# Mutations at a minibinder's interface with YbeY

The target is endoribonuclease YbeY from Synergistota.

Target sequence: MKVHLRLDNSEDADPASRAPLGDMLTAADGVLSAAFQELALPETLPPSAEISVTLLSLDEMEEQNRLHRGLAEPTDVLSFPMWEEDGEFRPDKGMPVLPLGDIVICPEYVRKNAPSEQAFLEEMALMVAHGFLHLLAWDHDTDERRTAMEAAQEKIRRALLDAAVRSGEGGVKS

Starting binder sequence: MRRRSIRIRPRLSPYETDDGILELLHIHIEIDGRVIWILIFFDDGRLIYLFIKTQDGVLFEWR

In silico complex, binder last:
Amino acid sequence: MKVHLRLDNSEDADPASRAPLGDMLTAADGVLSAAFQELALPETLPPSAEISVTLLSLDEMEEQNRLHRGLAEPTDVLSFPMWEEDGEFRPDKGMPVLPLGDIVICPEYVRKNAPSEQAFLEEMALMVAHGFLHLLAWDHDTDERRTAMEAAQEKIRRALLDAAVRSGEGGVKS
Amino acid sequence: MRRRSIRIRPRLSPYETDDGILELLHIHIEIDGRVIWILIFFDDGRLIYLFIKTQDGVLFEWR
Repeated sequence: MKVHLRLDNSEDADPASRAPLGDMLTAADGVLSAAFQELALPETLPPSAEISVTLLSLDEMEEQNRLHRGLAEPTDVLSFPMWEEDGEFRPDKGMPVLPLGDIVICPEYVRKNAPSEQAFLEEMALMVAHGFLHLLAWDHDTDERRTAMEAAQEKIRRALLDAAVRSGEGGVKS
Repeated sequence: MRRRSIRIRPRLSPYETDDGILELLHIHIEIDGRVIWILIFFDDGRLIYLFIKTQDGVLFEWR
């Protein structure tokens, strides 16, 4: 099972915000593929899946948050799972490639709440991890599900950051 | 002043297969908070699968 992260950018998205993310997003496919294998039920699925990550400006995110949650304010992340039915992950197993849905992130919102470049990268990794789990119909509506989701998020977040560092070390591994 | 919100985000992505190249045209449409996913699959340029879904369920499927 191979997960492909597809980045869509708004024209308003700051290119400098994407440059620090480049190594992390380039390494994301391997991390998300491993996480999907670990989290998904043992059943036959398409050989490839994709997720869409869209980076929005503050104004664009405020509009999305108003439309989807009724809140006239920006936020850090919104998720649109394609295969959630009553809190369960029920994908179409007959598709040639399985799109999982959309993760929408506002890097400008994340950055203004991050005191450093490292904190910004850590929060962006968390947004990707959080959105990914929501696309798989994970939820935090009980204390048990919250604890499990937070543990899985942290594992994915750490793996994204570690993979980005390893790609910067000149490729010596394994 | 309240405007109707319409966002359309098309993306065409290639996937290598044993038999050639599969292309997925993924169109994310949002109309006033309602999400519509349109998935169009091409096998070496031939339409092989069309799928339309909203958050409420499948609207159309052909293969």

All structures and effects on binding described here are computed predictions, not measurements.

## The target's sheet and neighboring loop

Trial 1 introduces R11Y/F41Y into the starting design, the first template (the best design so far). Binder Arg11 rests against target Arg6, forms salt bridges with Asp8 and Glu50 and hydrogen-bonds to Ser52, while binder Phe41 touches target Pro96 and Val97. The variant is predicted to bind worse and is dropped. Tyr11 hydrogen-bonds to target Thr54, and Tyr41 keeps its packing and bonds to the Val97 backbone. The lost salt bridges probably outweigh these gains.

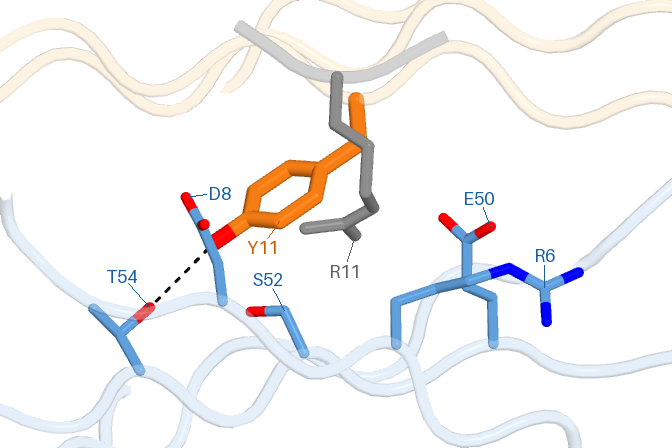
R11Y beside target Arg6, Asp8, Glu50, Ser52 and Thr54, with the old side chain gray, the new one orange and target residues blue. Throughout, dashed lines are the polar contacts of just the one model drawn; the description keeps to bonds found in a majority of the models.

Trial 2 tests Y15R/F51Y. Binder Tyr15 lies against target His4, Ser48 and Val97 and hydrogen-bonds to Arg6 and Glu50; binder Phe51 meets target Trp83 and Met95. The pair is expected to hurt greatly. Arg15 pairs with target Glu50 but sits near the positive Arg6, whereas Tyr51 retains its packing and bonds to target Asp92. Repulsion and the missing ring at position 15 are plausible causes.

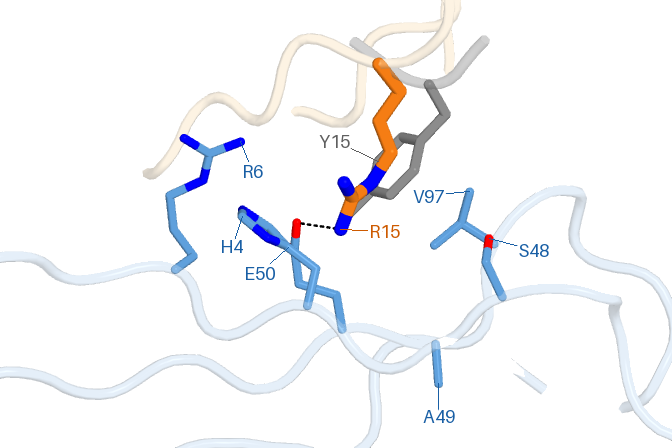
Y15R among target His4, Arg6, Glu50 and Val97.

In trial 3, L22V/D32R changes a leucine that contacts target Pro96 and a loop aspartate that only grazes target Leu67. Predicted binding is about the same, so the template stands. Val22 still reaches Pro96 and Arg32 stays peripheral, which may explain the tolerance.

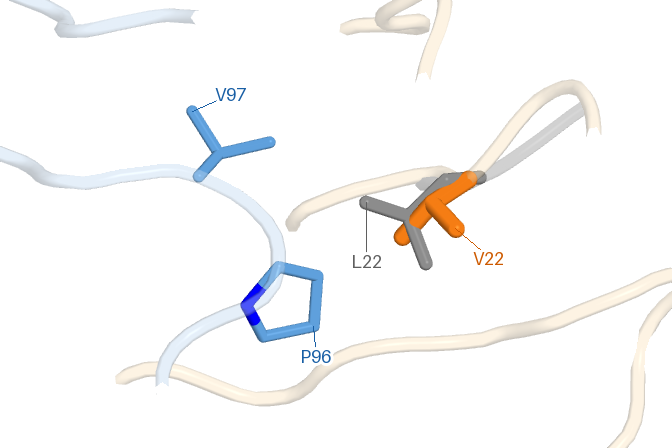
L22V next to target Pro96 and Val97.

Trial 4, R11N/F51I, replaces the arginine bridging target Asp8 and Glu50 and the ring against target Trp83 and Met95. It is predicted to destabilize the complex. Both new side chains scarcely reach the target. As in trial 1, removing the Arg11 charge may be costly, though lost packing at binder position 51 could contribute.

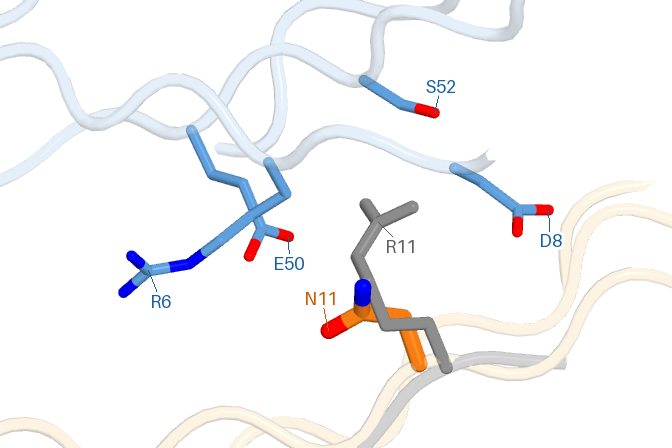
R11N facing target Arg6, Asp8, Glu50 and Ser52.

## From the target's helix across its sheet

Trial 5 makes R9N/V35I, where binder Arg9 brushes target Thr54 and binder Val35 sits on target Phe80. This design is predicted to bind better and becomes the template. Asn9 has no stable contact, while Ile35 touches target His68 as well as Phe80. The larger hydrophobic side chain may fill space beside the helix, but neither mutation is tested alone.

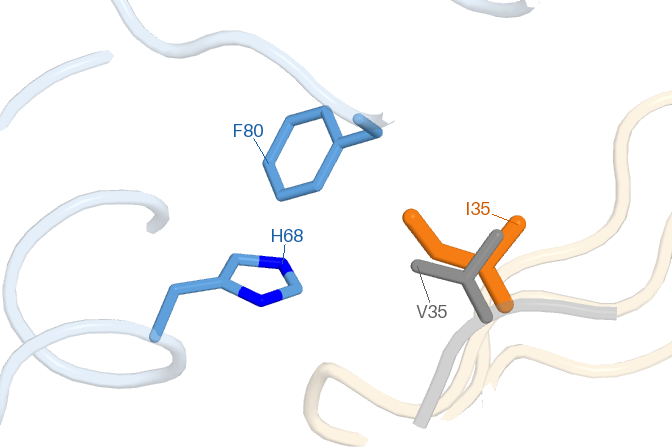
V35I with target His68 and Phe80.

Trial 6 applies Y49F/Q55E to the new template. Binder Tyr49 hydrogen-bonds to target Asp92 and covers Met95 and Pro96; binder Gln55 lightly touches target Phe80. Little change in binding is expected, and neither mutation is kept. Phe49 preserves the packing and Glu55 has no lasting partner, suggesting that the Tyr49 hydroxyl is dispensable.

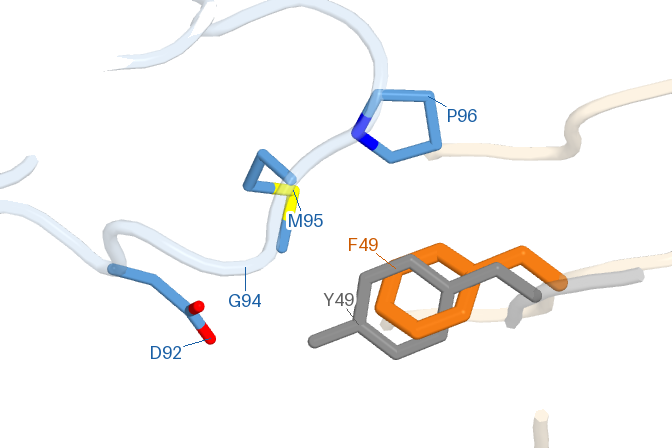
Y49F near target Asp92, Met95 and Pro96.

Trial 7, Y15L/W37L, exchanges two aromatics. Binder Tyr15 engages target His4, Arg6, Ser48, Glu50 and Val97, and binder Trp37 lies on target Phe80 and Met82 while hydrogen-bonding to Asp102. The mutations are predicted to destabilize the complex severely. No reliable binding arrangement emerges, so new contacts cannot be assigned; leucine may be too small to replace one or both rings.

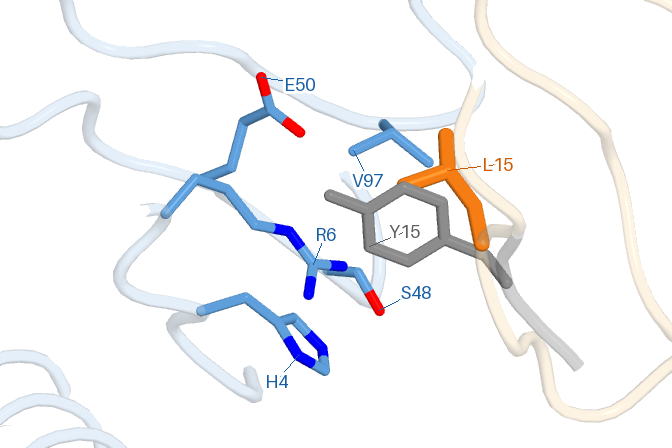
Y15L overlaid on the template's pose, with target His4, Arg6, Glu50 and Val97.

In trial 8, S13D/H26K alters a serine at the fringe of target Arg6 and Glu50 and a histidine hydrogen-bonded to Glu50. The combination is expected to hurt. Asp13 gains a salt bridge to target Arg6, and Lys26 bridges target Glu50 and Asp102. However, binder Arg11 loses Glu50 and Ser52, and binder Tyr15 loses its bond to Arg6. The new charges may compete for partners that are already engaged.

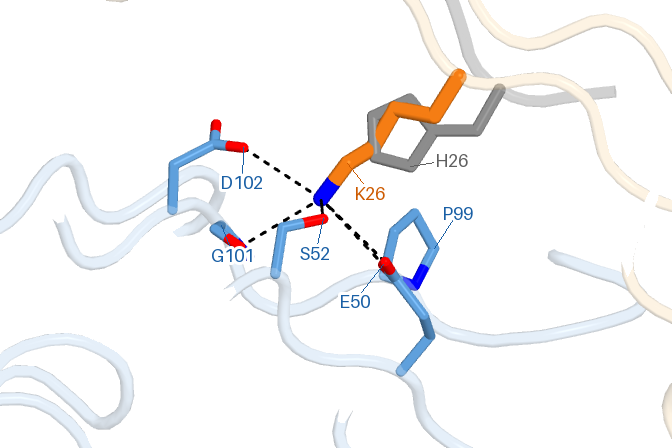
H26K among target Glu50, Ser52, Gly101 and Asp102.

Trial 9, S13E/F51M, changes the same serine and the phenylalanine on target Trp83 and Met95. Predicted binding is essentially unchanged, as is the template. Glu13 leans on target Arg6, and Met51 keeps both hydrophobic partners. Methionine apparently supplies the reach that isoleucine lacks in trial 4.

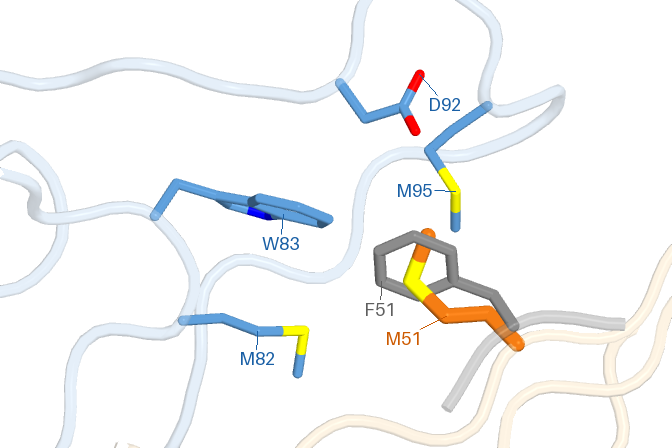
F51M beside target Met82, Trp83, Asp92 and Met95.

Trial 10 tests L22V/D32E, at the binder residues touching target Pro96 and skimming Leu67. The pair is expected neither to help nor to hurt and is not retained. Val22 now hardly meets Pro96, and Glu32 approaches the like-charged target Glu63. These changes may be minor, or offset by new contacts such as binder Thr17 on Pro96.

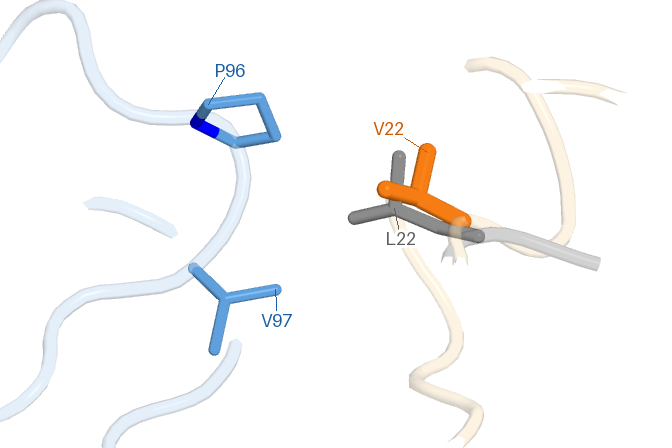
L22V alongside target Pro96 and Val97.

Trial 11 combines Y15L/E30R. Binder Tyr15 hydrogen-bonds to target Arg6 and Glu50, and binder Glu30 to Gln64 and His68 of the target's helix. Much worse binding is predicted. Leu15 touches target His4, Glu50 and Val97 without hydrogen bonds. Arg30 keeps target Gln64 and reaches Phe80 and Asp102, but both it and binder Ile35 lose His68. Either site could be responsible, although the result fits the earlier Tyr15 replacements.

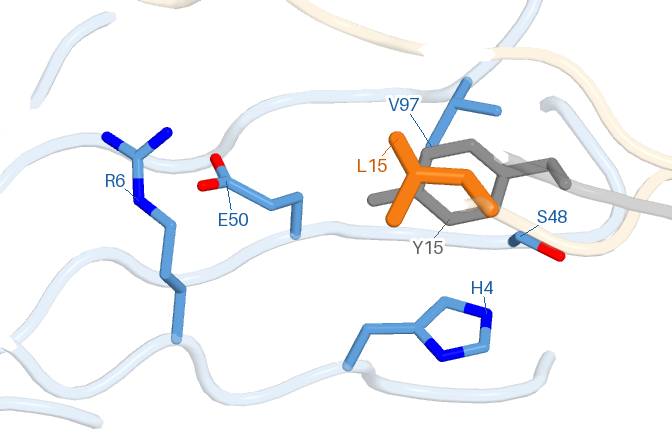
Y15L facing target His4, Arg6, Glu50 and Val97.

## The surface around target Phe80, Met82 and Met95

In trial 12, D32Y/L39K replaces the aspartate near target Leu67 and a leucine against target Met95 and Pro99. It is predicted to destabilize the complex strongly. Tyr32 remains marginal, while Lys39 lies among target Met82, Met95 and Pro99, and hydrogen bonds to target Glu50 and His68 disappear elsewhere. Since position 32 accepts other residues, a charge in nonpolar surroundings is the likelier cause.

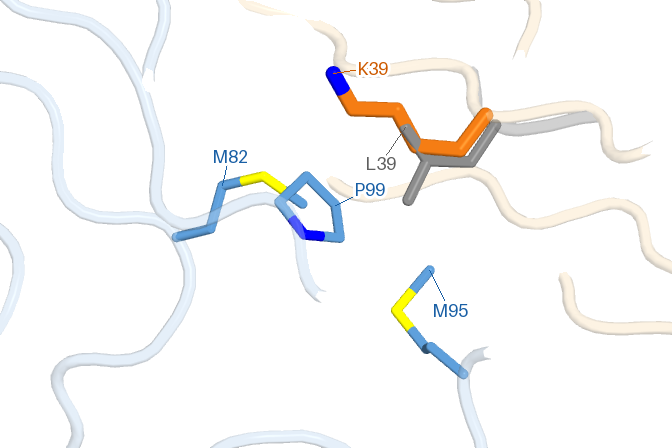
L39K among target Met82, Met95 and Pro99.

Trial 13 makes W37V/K53W. Binder Trp37 contacts target Phe80, Met82 and Asp102; binder Lys53 runs along target Met82 and Trp83 and bonds to the Met82 backbone. The variant is predicted to bind far worse and cannot be placed on the target with confidence. A tryptophan at position 53 apparently does not compensate for removing the one at 37.

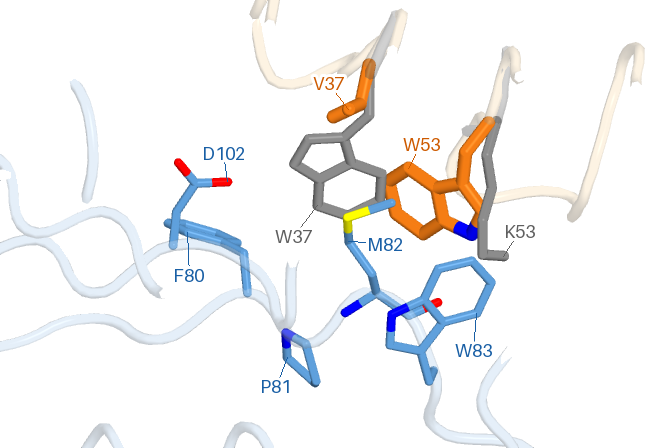
W37V/K53W overlaid on the template's pose, with target Phe80, Met82, Trp83 and Asp102.

Trial 14 tests H26N/Y49Q. Binder His26 hydrogen-bonds to target Glu50, and binder Tyr49 contacts target Asp92, Met95 and Pro96. The pair is predicted to stabilize the complex and joins R9N/V35I in the template. Asn26 keeps the Glu50 bond, while Gln49 bonds to the target Gly94 backbone and touches Pro96. Binder Leu22 and Leu24 gain packing on target Val97 and Pro99, respectively, though binder Arg11 loses its bridge to Glu50. The smaller side chains may let the surfaces settle together, but their contributions cannot be separated.

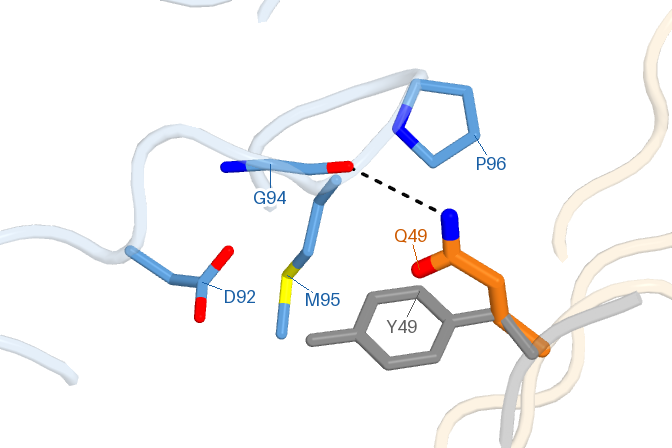
Y49Q beside target Asp92, Gly94, Met95 and Pro96.

Trial 15 introduces R7L/W37V. Binder Arg7 only grazes target Thr54, Gln64 and Val104, whereas binder Trp37 engages target Phe80, Met82 and Asp102. The mutations are expected to hurt. Leu7 finds no steady partner, Val37 retains only Met82, and the binder shifts, losing hydrogen bonds to target Glu50, Asp102 and Gln64. This suggests that the large indole ring helps fix the binder's position.

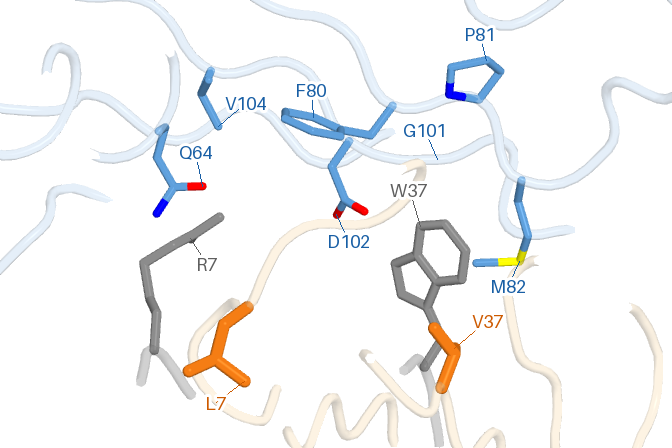
R7L/W37V with target Gln64, Phe80, Met82, Asp102 and Val104.

In trial 16, W37R/Q49I replaces that tryptophan and the glutamine contacting target Gly94 and Pro96. Binding is predicted to be much worse, with no dependable pose to inspect. Arginine probably substitutes poorly for the ring on a hydrophobic patch, and the isoleucine side chain cannot hydrogen-bond.

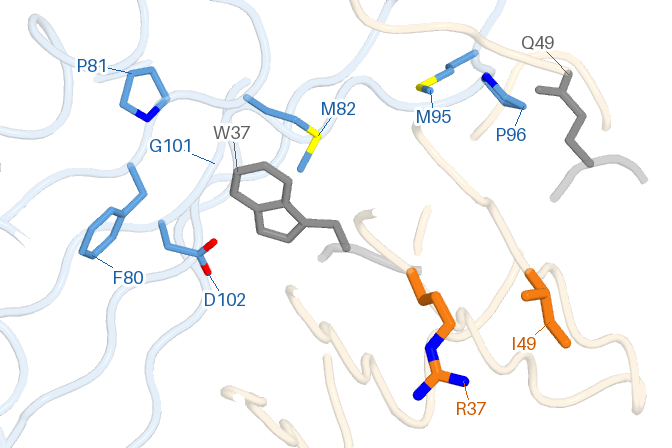
W37R/Q49I overlaid on the template's pose, with target Phe80, Met82, Met95, Pro96 and Asp102.

## Where target Glu50 meets Val97

Trial 17 makes Y15F/L22S. Binder Tyr15 now lies against target His4, Arg6, Glu50 and Val97, hydrogen-bonding to Arg6 and Glu50, and binder Leu22 covers target Pro96 and Val97. The design is predicted to bind worse. Phe15 preserves the packing without the hydrogen bonds, and Ser22 makes no stable contact. The missing tyrosine hydroxyl and the lost leucine packing may both matter.

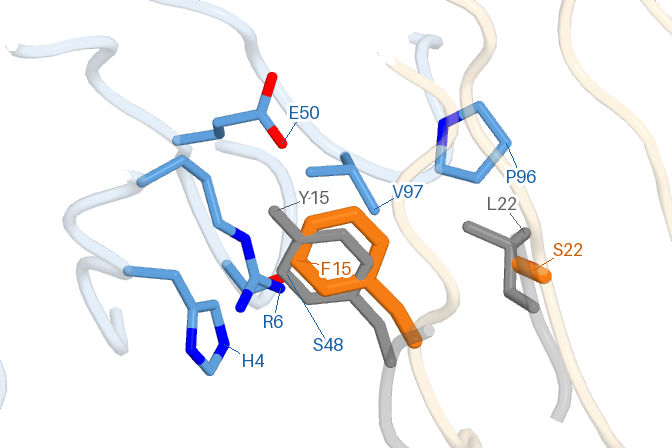
Y15F/L22S near target His4, Arg6, Glu50, Pro96 and Val97.

Trial 18, L24Y/R63K, changes a leucine on target Pro99 and an arginine salt-bridged to target Asp92. It is expected to hurt substantially. Tyr24 bonds to target Glu50 and touches Val97, while binder Tyr15 loses its hold on target Arg6 and its packing on Glu50. Lys63 does not keep the salt bridge. Crowding of Tyr15 is a plausible cause, perhaps compounded by that loss.

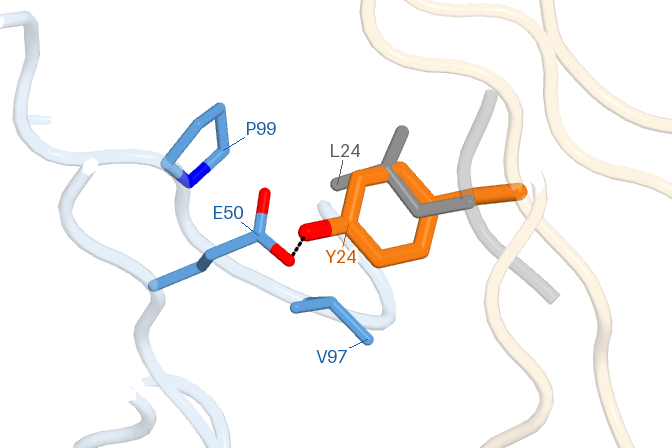
L24Y beside target Glu50, Val97 and Pro99.

Trial 19 tests L24E/D32A, replacing the leucine on target Pro99 and the aspartate near target Leu67. The complex is predicted to be greatly destabilized. Ala32 stays peripheral, but Glu24 gives up Pro99 and brings a negative charge close to target Glu50, while binder Tyr15 again loses packing. Repulsion and lost hydrophobic contact at position 24 are the likely reasons.

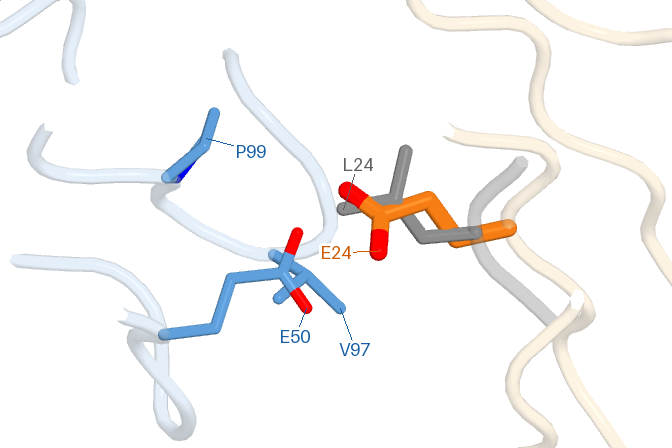
L24E facing target Glu50, Val97 and Pro99.

## The whole interface

The best design is the template from trial 14, carrying R9N/H26N/V35I/Y49Q. It is predicted to bind far better than the starting design, with a confidently modelled interface.

Final binder sequence: MRRRSIRINPRLSPYETDDGILELLNIHIEIDGRIIWILIFFDDGRLIQLFIKTQDGVLFEWR

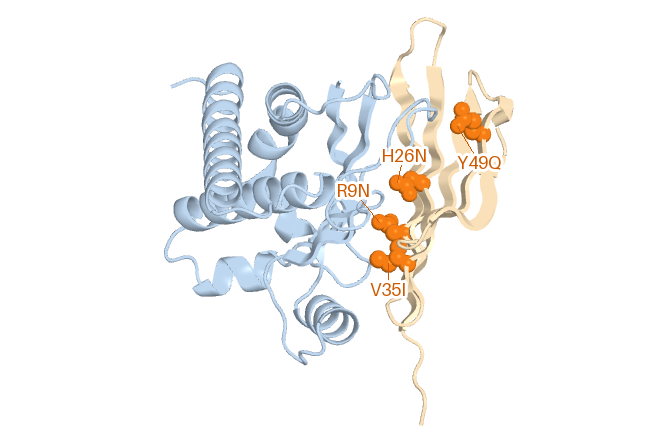
The final complex, with the target pale blue, the binder pale orange and the side chains of R9N/H26N/V35I/Y49Q as orange spheres.

Because mutations come in pairs, preferences at single positions remain inferences. The predictions favor aromatic binder residues that both pack and hydrogen-bond: Tyr15 at target Arg6 and Glu50, and Trp37 at target Phe80, Met82 and Asp102. Around them, they favor hydrophobic side chains at binder positions 22, 24, 39, 41 and 51 against the target's Met95–Pro99 stretch, and isoleucine at 35 beside target His68. Among the binder's polar positions, they favor arginine at 11 for target Asp8, glutamate at 30 for the target's helix, and neutral amides at 26 and 49 for target Glu50 and the Gly94 backbone.

The predictions disfavor replacing binder Arg11, Tyr15 or Trp37, placing a positive charge at 39, or putting a bulky or acidic residue at 24. They also weigh against new salt bridges that take partners from the existing network around target Arg6 and Glu50.